Side-chain replacements in a nanobody designed against an MmcQ/YjbR family protein

The target is an MmcQ/YjbR family DNA-binding protein from Micromonosporaceae: MTAPGDVPPEVLDRLRPICLGLPETYEEPAWVGTRWRIRKRTIAHVLTVDPDRQPVHARAAAVGQPACLLTFRSPLDEIAGLLATGHPFYKPDWSPNVMGMVLDANTDWEEVGELLTESYCVMAPKRLAARVIPPAPPIG

The starting binder is a nanobody, numbered sequentially along its chain: QVQLQESGGGLVQAGGSLRLSCVASGRSLSSNIPVWFRQAPGKERKFVAAILRRLRMYAESVKGRFTISRDNAKNTVHLQMNSLKPEDTAVYYCHSYRIIKKEEYWGKGTQVTVSS

Modelled complex:
Amino acid sequence: MTAPGDVPPEVLDRLRPICLGLPETYEEPAWVGTRWRIRKRTIAHVLTVDPDRQPVHARAAAVGQPACLLTFRSPLDEIAGLLATGHPFYKPDWSPNVMGMVLDANTDWEEVGELLTESYCVMAPKRLAARVIPPAPPIG
Amino acid sequence: QVQLQESGGGLVQAGGSLRLSCVASGRSLSSNIPVWFRQAPGKERKFVAAILRRLRMYAESVKGRFTISRDNAKNTVHLQMNSLKPEDTAVYYCHSYRIIKKEEYWGKGTQVTVSS
């Protein structure tokens, strides 16, 4: 039986290929939930929030029932646009470049892939970020 | 399935400008990384530029001269090429790489010729 705050396995199954497919990323447990990092900088953090147990996270995300939340890093010039979109995006207040997203059955996982790859490029050393685009294959 | 169609190539004098367009069609969302590559005669295909949401990446040889942009409403990616040099002469290919499925798609290319 999973404890409160455990991330659903199917969410982890979606996030792991995205995050661990990025150069030199690694996964570790966070205080709550799971995070992925490059050079000790967090690029993604997923947690399940119960409003009765984590009211600060629940208030930041404007959720009134248990929810799975993903936080990540965004370029500063994208943050206003993401926030203006509204749901599923929200703005955590503990860092200037952190964004949040509510994960649910309607989640656009292709968009998540873009957002987390961008988060990686924000946080990673420039030479590693350049490796996100694979070399051109020979054209047959 | 994604289909890519380039346009905007042609002949231009050195110092001139061209704007390439790449229209993507298909049923999947445009969650791919659009990339421009180019191939000069007798050379291998080389990276030119890519756009990932708000981040733009450029080959060193084109930084400051080329600008990649995306119009999501039209499912179109552009490459604005300014201060063109004869060395920029190549077939320019639109490429789309899907991060999650590791799928890639290529257009047929558009010729850019820069005369002295």

All structures and outcomes here are model predictions, and none comes from an experiment.

1. What happens with tyrosine in place of Arg54, in the binder's CDR2? The variant is level with the starting design by the score, and Arg54 stays. Tyrosine gives up the salt bridge to the target's Asp77 but keeps the contact with Glu78 and the backbone hydrogen bond to Glu118. That salt bridge seems to be dispensable.

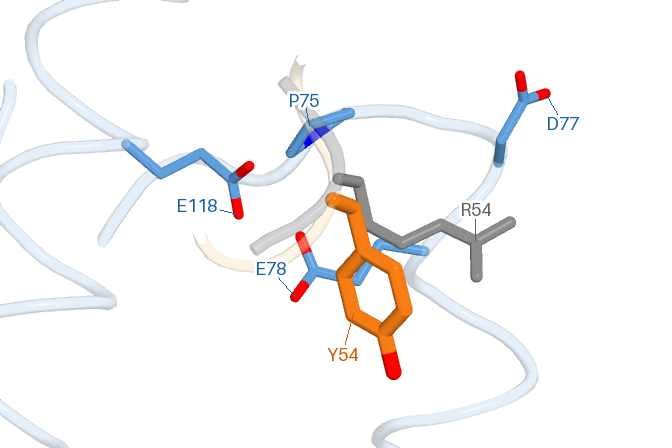
Tyrosine (orange) in place of Arg54 (gray), with the target's Pro75, Asp77, Glu78 and Glu118 (blue). In every panel, a dashed line is a polar contact in that particular model; the description keeps to bonds found in a majority of the models.

2. How does alanine fare in place of Leu55, also in CDR2? By the score it is far inferior, so leucine remains. Leu55 rests against the target's Pro75, Glu118 and Cys121, whereas the alanine variant cannot be placed reliably on the target. A methyl group is probably too short to fill this space.

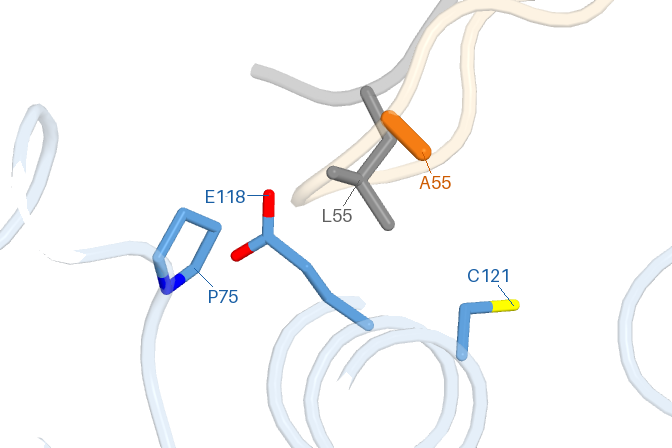
Alanine in place of Leu55, laid onto the earlier design's pose, with the target's Pro75, Glu118 and Cys121.

3. What does glutamine do in place of Arg98, in the binder's CDR3? The score hardly moves, and the replacement is not kept. Arginine forms a salt bridge with the target's Glu110, while glutamine finds no lasting partner. In this design, a positive charge here appears optional.

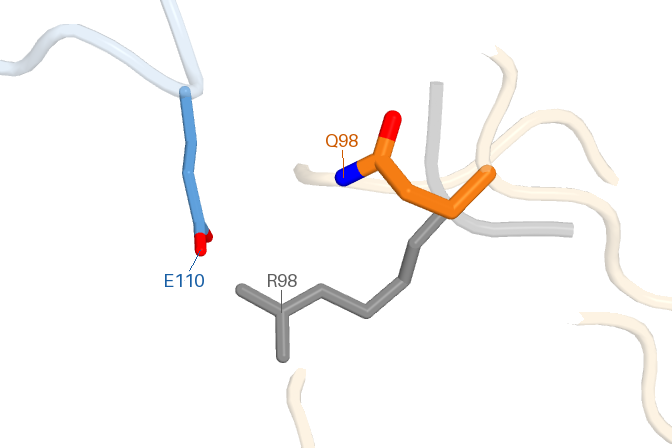
Glutamine in place of Arg98, with the target's Glu110.

4. What comes of arginine in place of Ser31, in CDR1? This variant is far superior by the score and becomes the best design so far. Serine only lies against the target's Glu110, but the long, positive arginine makes salt bridges with Asp108 and Glu114, which probably explains the gain on this acidic surface. The binder's Leu52 and Met57 also come to touch the target's Cys121, and Leu55 reaches Val122.

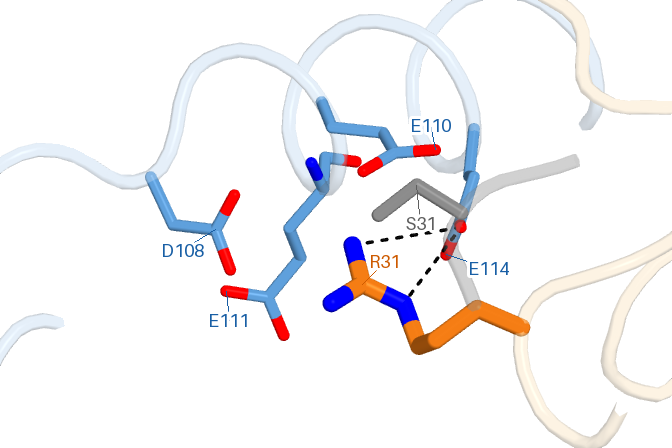
Arginine in place of Ser31, with the target's Asp108, Glu110, Glu111 and Glu114.

5. With Arg31 carried forward, how does glycine do in place of the binder's Leu55? The result is far inferior by the score and is set aside. Leucine's contacts with the target's Pro75, Glu118, Cys121 and Val122 give way to an uncertain binding position. Together with alanine, glycine suggests that this site needs a sizeable nonpolar side chain.

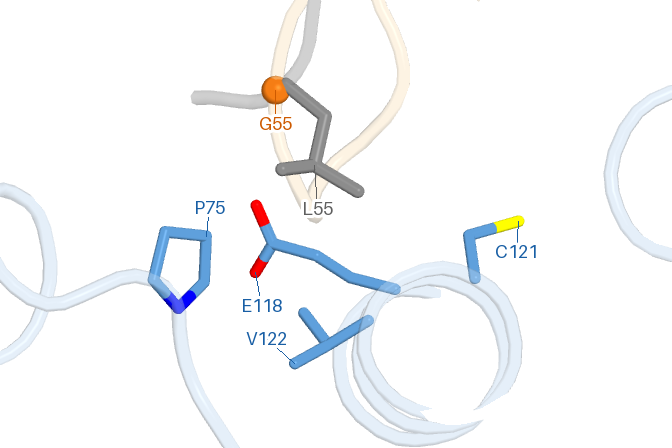
Glycine in place of Leu55, laid onto the earlier design's pose, with the target's Pro75, Glu118, Cys121 and Val122.

6. What about tyrosine in place of the binder's Arg98? By the score, it is far inferior to the best design so far, and arginine stays. Tyrosine trades the salt bridge with the target's Glu110 for a hydrogen bond and close contact, while the binder's Phe47 leaves the target's Ile133. Since glutamine was tolerated earlier, the ring may be more at fault than the missing charge, though the contacts do not settle this.

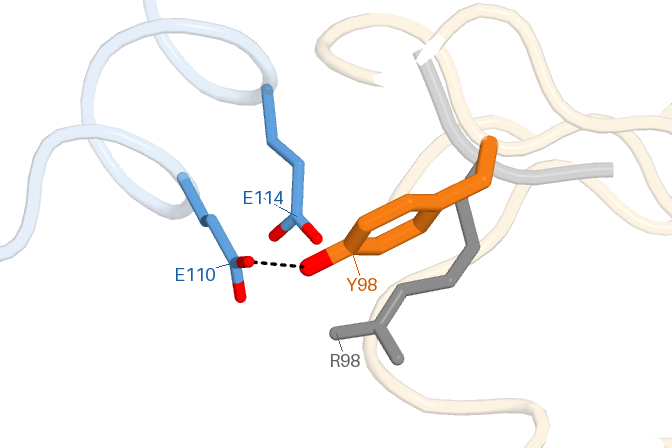
Tyrosine in place of Arg98, with the target's Glu110 and Glu114.

7. And glutamate in place of the binder's Arg98? It is far inferior by the score and is dropped. Where there was a salt bridge, a negative charge now sits near the target's negative Glu110, and repulsion is the likely cause. Among other shifts, the binder's Arg31 loses its salt bridge to the target's Glu114, and Arg53 exchanges Glu118 for Glu111.

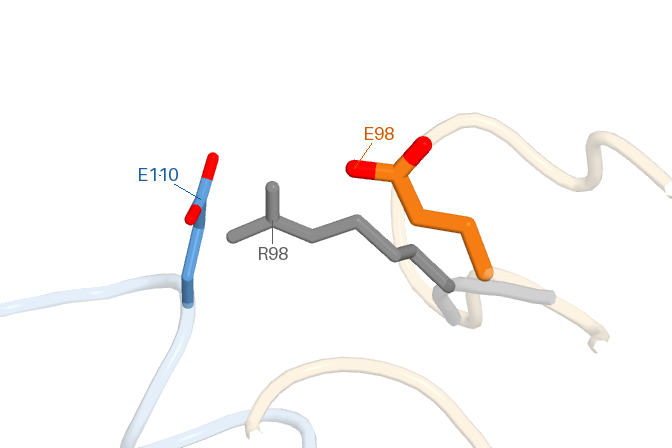
Glutamate in place of Arg98, with the target's Glu110.

8. How does the design respond to tyrosine in place of Arg53, in CDR2? The variant proves far inferior by the score, so Arg53 is retained. Arginine pairs with the target's Glu78, Glu114 and Glu118 and also lies against Leu115. Tyrosine still touches Glu114 and Glu118, but a neutral ring cannot offset their charge, which plausibly accounts for the drop.

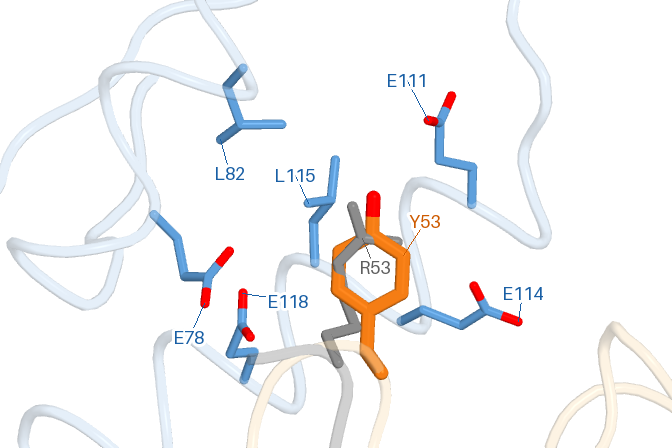
Tyrosine in place of Arg53, with the target's Glu78, Leu82, Glu111, Glu114, Leu115 and Glu118.

9. What follows from alanine in place of the binder's Arg54? The variant is superior by the score, and the best design so far now carries Arg31 and Ala54. Alanine loses the salt bridge to the target's Asp77, keeps the Glu78 contact and the backbone hydrogen bond to Glu118, and newly touches Pro75. Arginine, tyrosine and alanine all make that backbone bond, and the smallest may simply fit best beside the proline.

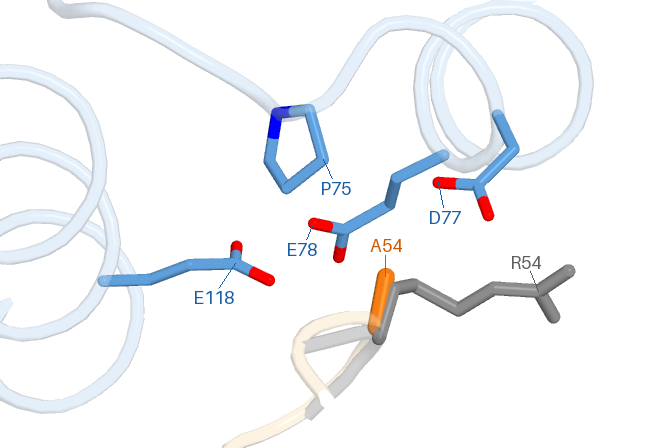
Alanine in place of Arg54, with the target's Pro75, Asp77, Glu78 and Glu118.

10. What is the effect of valine in place of Ile100, in CDR3? The score is about even, and isoleucine stays. Isoleucine touches the target's Ile18, Glu110 and Gly113, while valine, one carbon shorter, reaches only Glu110. The extra reach appears to count for little.

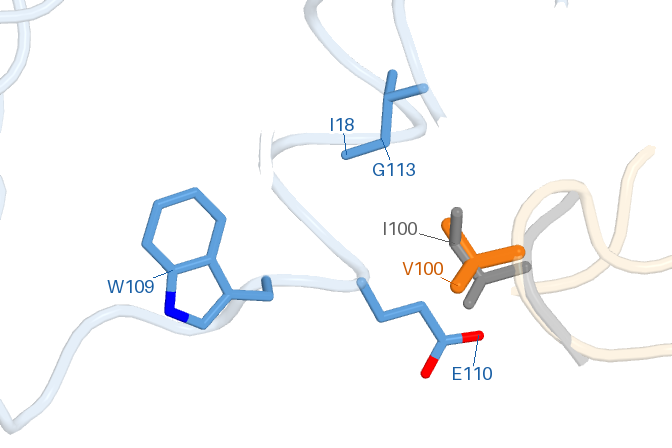
Valine in place of Ile100, with the target's Ile18, Trp109, Glu110 and Gly113.

11. Now that the binder has Ala54, how does glutamate fare in place of Arg98? Once more it is far inferior by the score and is not adopted. The salt bridge to the target's Glu110 again becomes a meeting of like charges, and the binder's Arg31 again lets go of the target's Glu114. The repeat strengthens the case for repulsion.

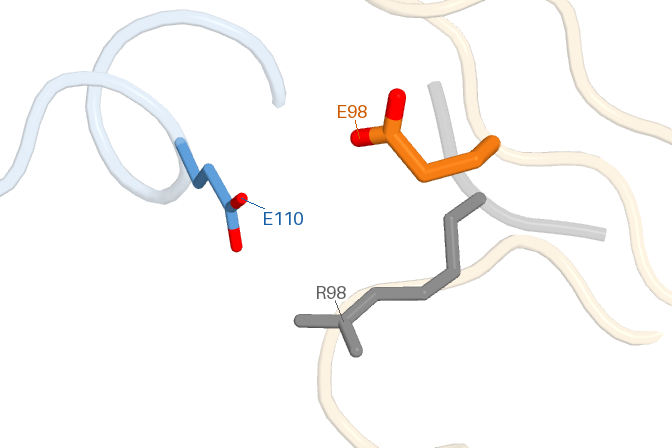
Glutamate in place of Arg98, with the target's Glu110.

12. What does asparagine bring in place of Leu52, in CDR2? It yields a variant far inferior by the score, so leucine is kept. Leu52 lies along a target helix at Thr117, Glu118 and Cys121, but with asparagine the model finds no dependable binding arrangement. The side chains are similar in size, so the loss of nonpolar surface is the likelier explanation.

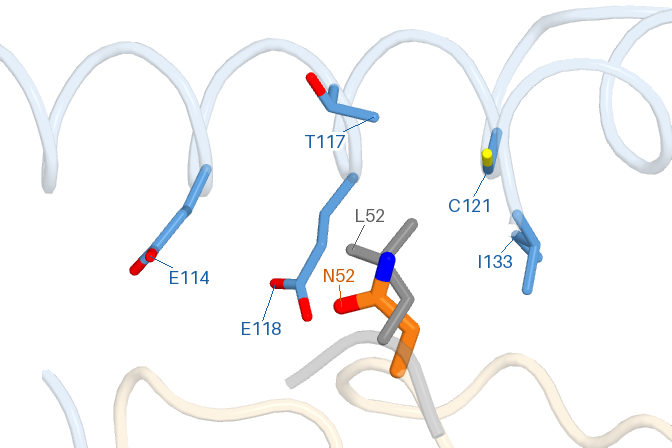
Asparagine in place of Leu52, with the target's Glu114, Thr117, Glu118, Cys121 and Ile133.

13. How does lysine compare in place of the binder's Arg53? By the score it is far inferior, and arginine remains. Arg53 links the target's Glu78, Glu114 and Glu118, while the lysine variant's position on the target is unclear. Charge alone seems insufficient: arginine's broad, flat guanidinium group can address several carboxylates in a way that neither lysine nor tyrosine readily matches.

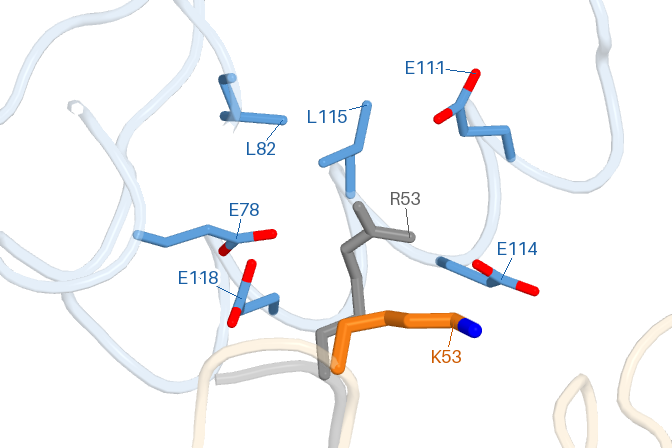
Lysine in place of Arg53, laid onto the earlier design's pose, with the target's Glu78, Leu82, Glu111, Glu114, Leu115 and Glu118.

14. What happens with asparagine in place of Ile99, in CDR3? The variant roughly ties the best design so far by the score and is not carried forward. Isoleucine rests on the target's Glu114 and Thr117, whereas asparagine only grazes Pro134. Other contacts shift, including a new salt bridge from the binder's Glu60 to the target's Lys126, so either Ile99 matters little or the changes offset one another.

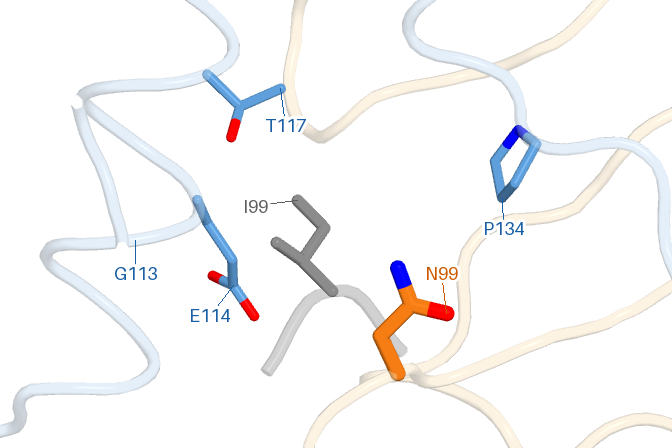
Asparagine in place of Ile99, with the target's Gly113, Glu114, Thr117 and Pro134.

15. How does serine do in place of Lys101, in CDR3? It is superior by the score and joins Arg31 and Ala54 in the best design so far. Lysine's salt bridge with the target's Glu110 gives way to a backbone hydrogen bond, and the binder's Ile99 gains such a bond too. The binder's Arg31 loses its salt bridges to the target's Glu110 and Glu114, while Met57 reaches Val132. A small side chain may let the loop's backbone settle around Glu110, outweighing the lost charge pairs.

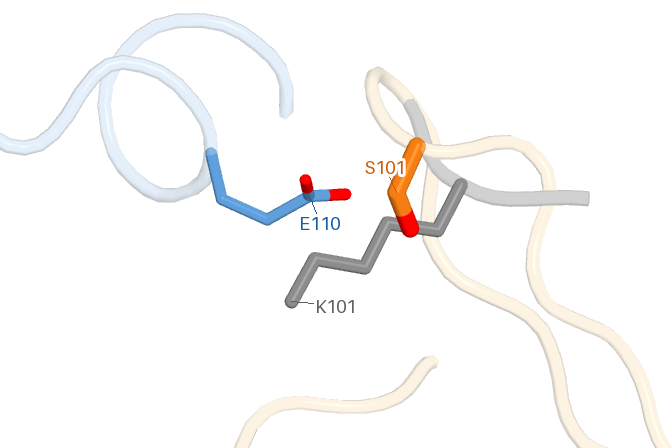
Serine in place of Lys101, with the target's Glu110.

16. With Ser101 beside it, what does valine do in place of the binder's Ile100? The score is again about the same, and isoleucine remains. Valine loses the target's Gly113 but keeps Ile18 and Glu110, including the backbone hydrogen bond to Glu110. Either branched aliphatic side chain seems to suit this spot.

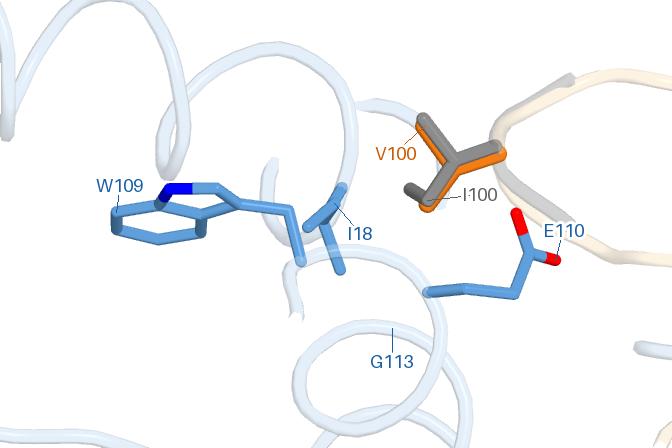
Valine in place of Ile100, with the target's Ile18, Trp109, Glu110 and Gly113.

17. What about phenylalanine in place of the binder's Ile100? This variant is inferior by the score and is left behind. The ring still touches the target's Ile18 and Gly113, but the contact and backbone hydrogen bond with Glu110 disappear, as does the bond from the binder's Ile99. Its bulk probably displaces the loop where isoleucine and valine fit.

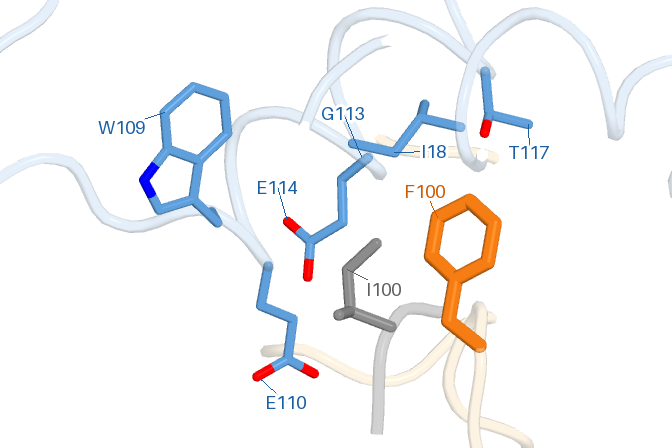
Phenylalanine in place of Ile100, with the target's Ile18, Trp109, Glu110, Gly113, Glu114 and Thr117.

18. What comes of valine in place of Tyr97, in CDR3? The score puts it far inferior, so tyrosine stays. Both residues touch the target's Pro134, and that contact alone does not explain the difference. The binder's Ile99 loses its backbone hydrogen bond to the target's Glu110, and Met57 leaves Val132, so the aromatic ring may help hold the interface in shape.

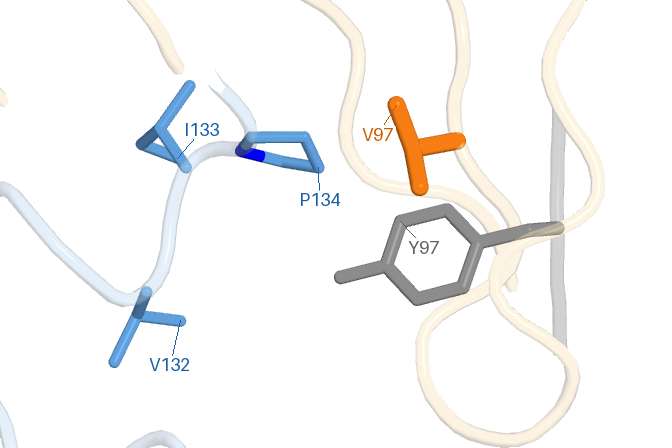
Valine in place of Tyr97, with the target's Val132, Ile133 and Pro134.

The best design overall has arginine in place of Ser31, alanine in place of Arg54 and serine in place of Lys101. It is far superior to the starting design by the score, and its interface is predicted with confidence.

Its sequence is: QVQLQESGGGLVQAGGSLRLSCVASGRSLSRNIPVWFRQAPGKERKFVAAILRALRMYAESVKGRFTISRDNAKNTVHLQMNSLKPEDTAVYYCHSYRIISKEEYWGKGTQVTVSS

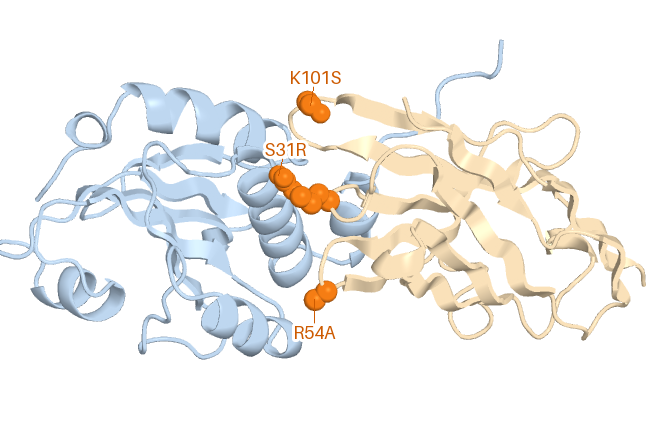
The whole final complex, with the target in pale blue, the binder in pale orange and the side chains that differ from the start as orange spheres.

What does this target want from a binder? The predictions favor arginine at particular points on its acidic face: binder position 53, among the target's Glu78, Glu114 and Glu118, and position 31, near Asp108. They also favor leucine at binder positions 52 and 55, against the target's helix around Glu118 and Cys121, and tyrosine at 97, beside the target's Pro134. The binder's Val35, Phe37, Phe47, Ala50 and Trp106 add nonpolar contacts along the target's loop from Ile133 to Pro137, though no variant tests them.

Not every salt bridge is worth keeping. The predictions prefer small residues at binder positions 54 and 101, where the backbone makes hydrogen bonds to the target's Glu118 and Glu110, respectively. Binder position 100 accepts isoleucine or valine, 99 tolerates asparagine, and 98 tolerates glutamine in the starting design. The predictions weigh against glutamate or tyrosine at 98, lysine or tyrosine at 53, asparagine at 52, alanine or glycine at 55, valine at 97 and phenylalanine at 100.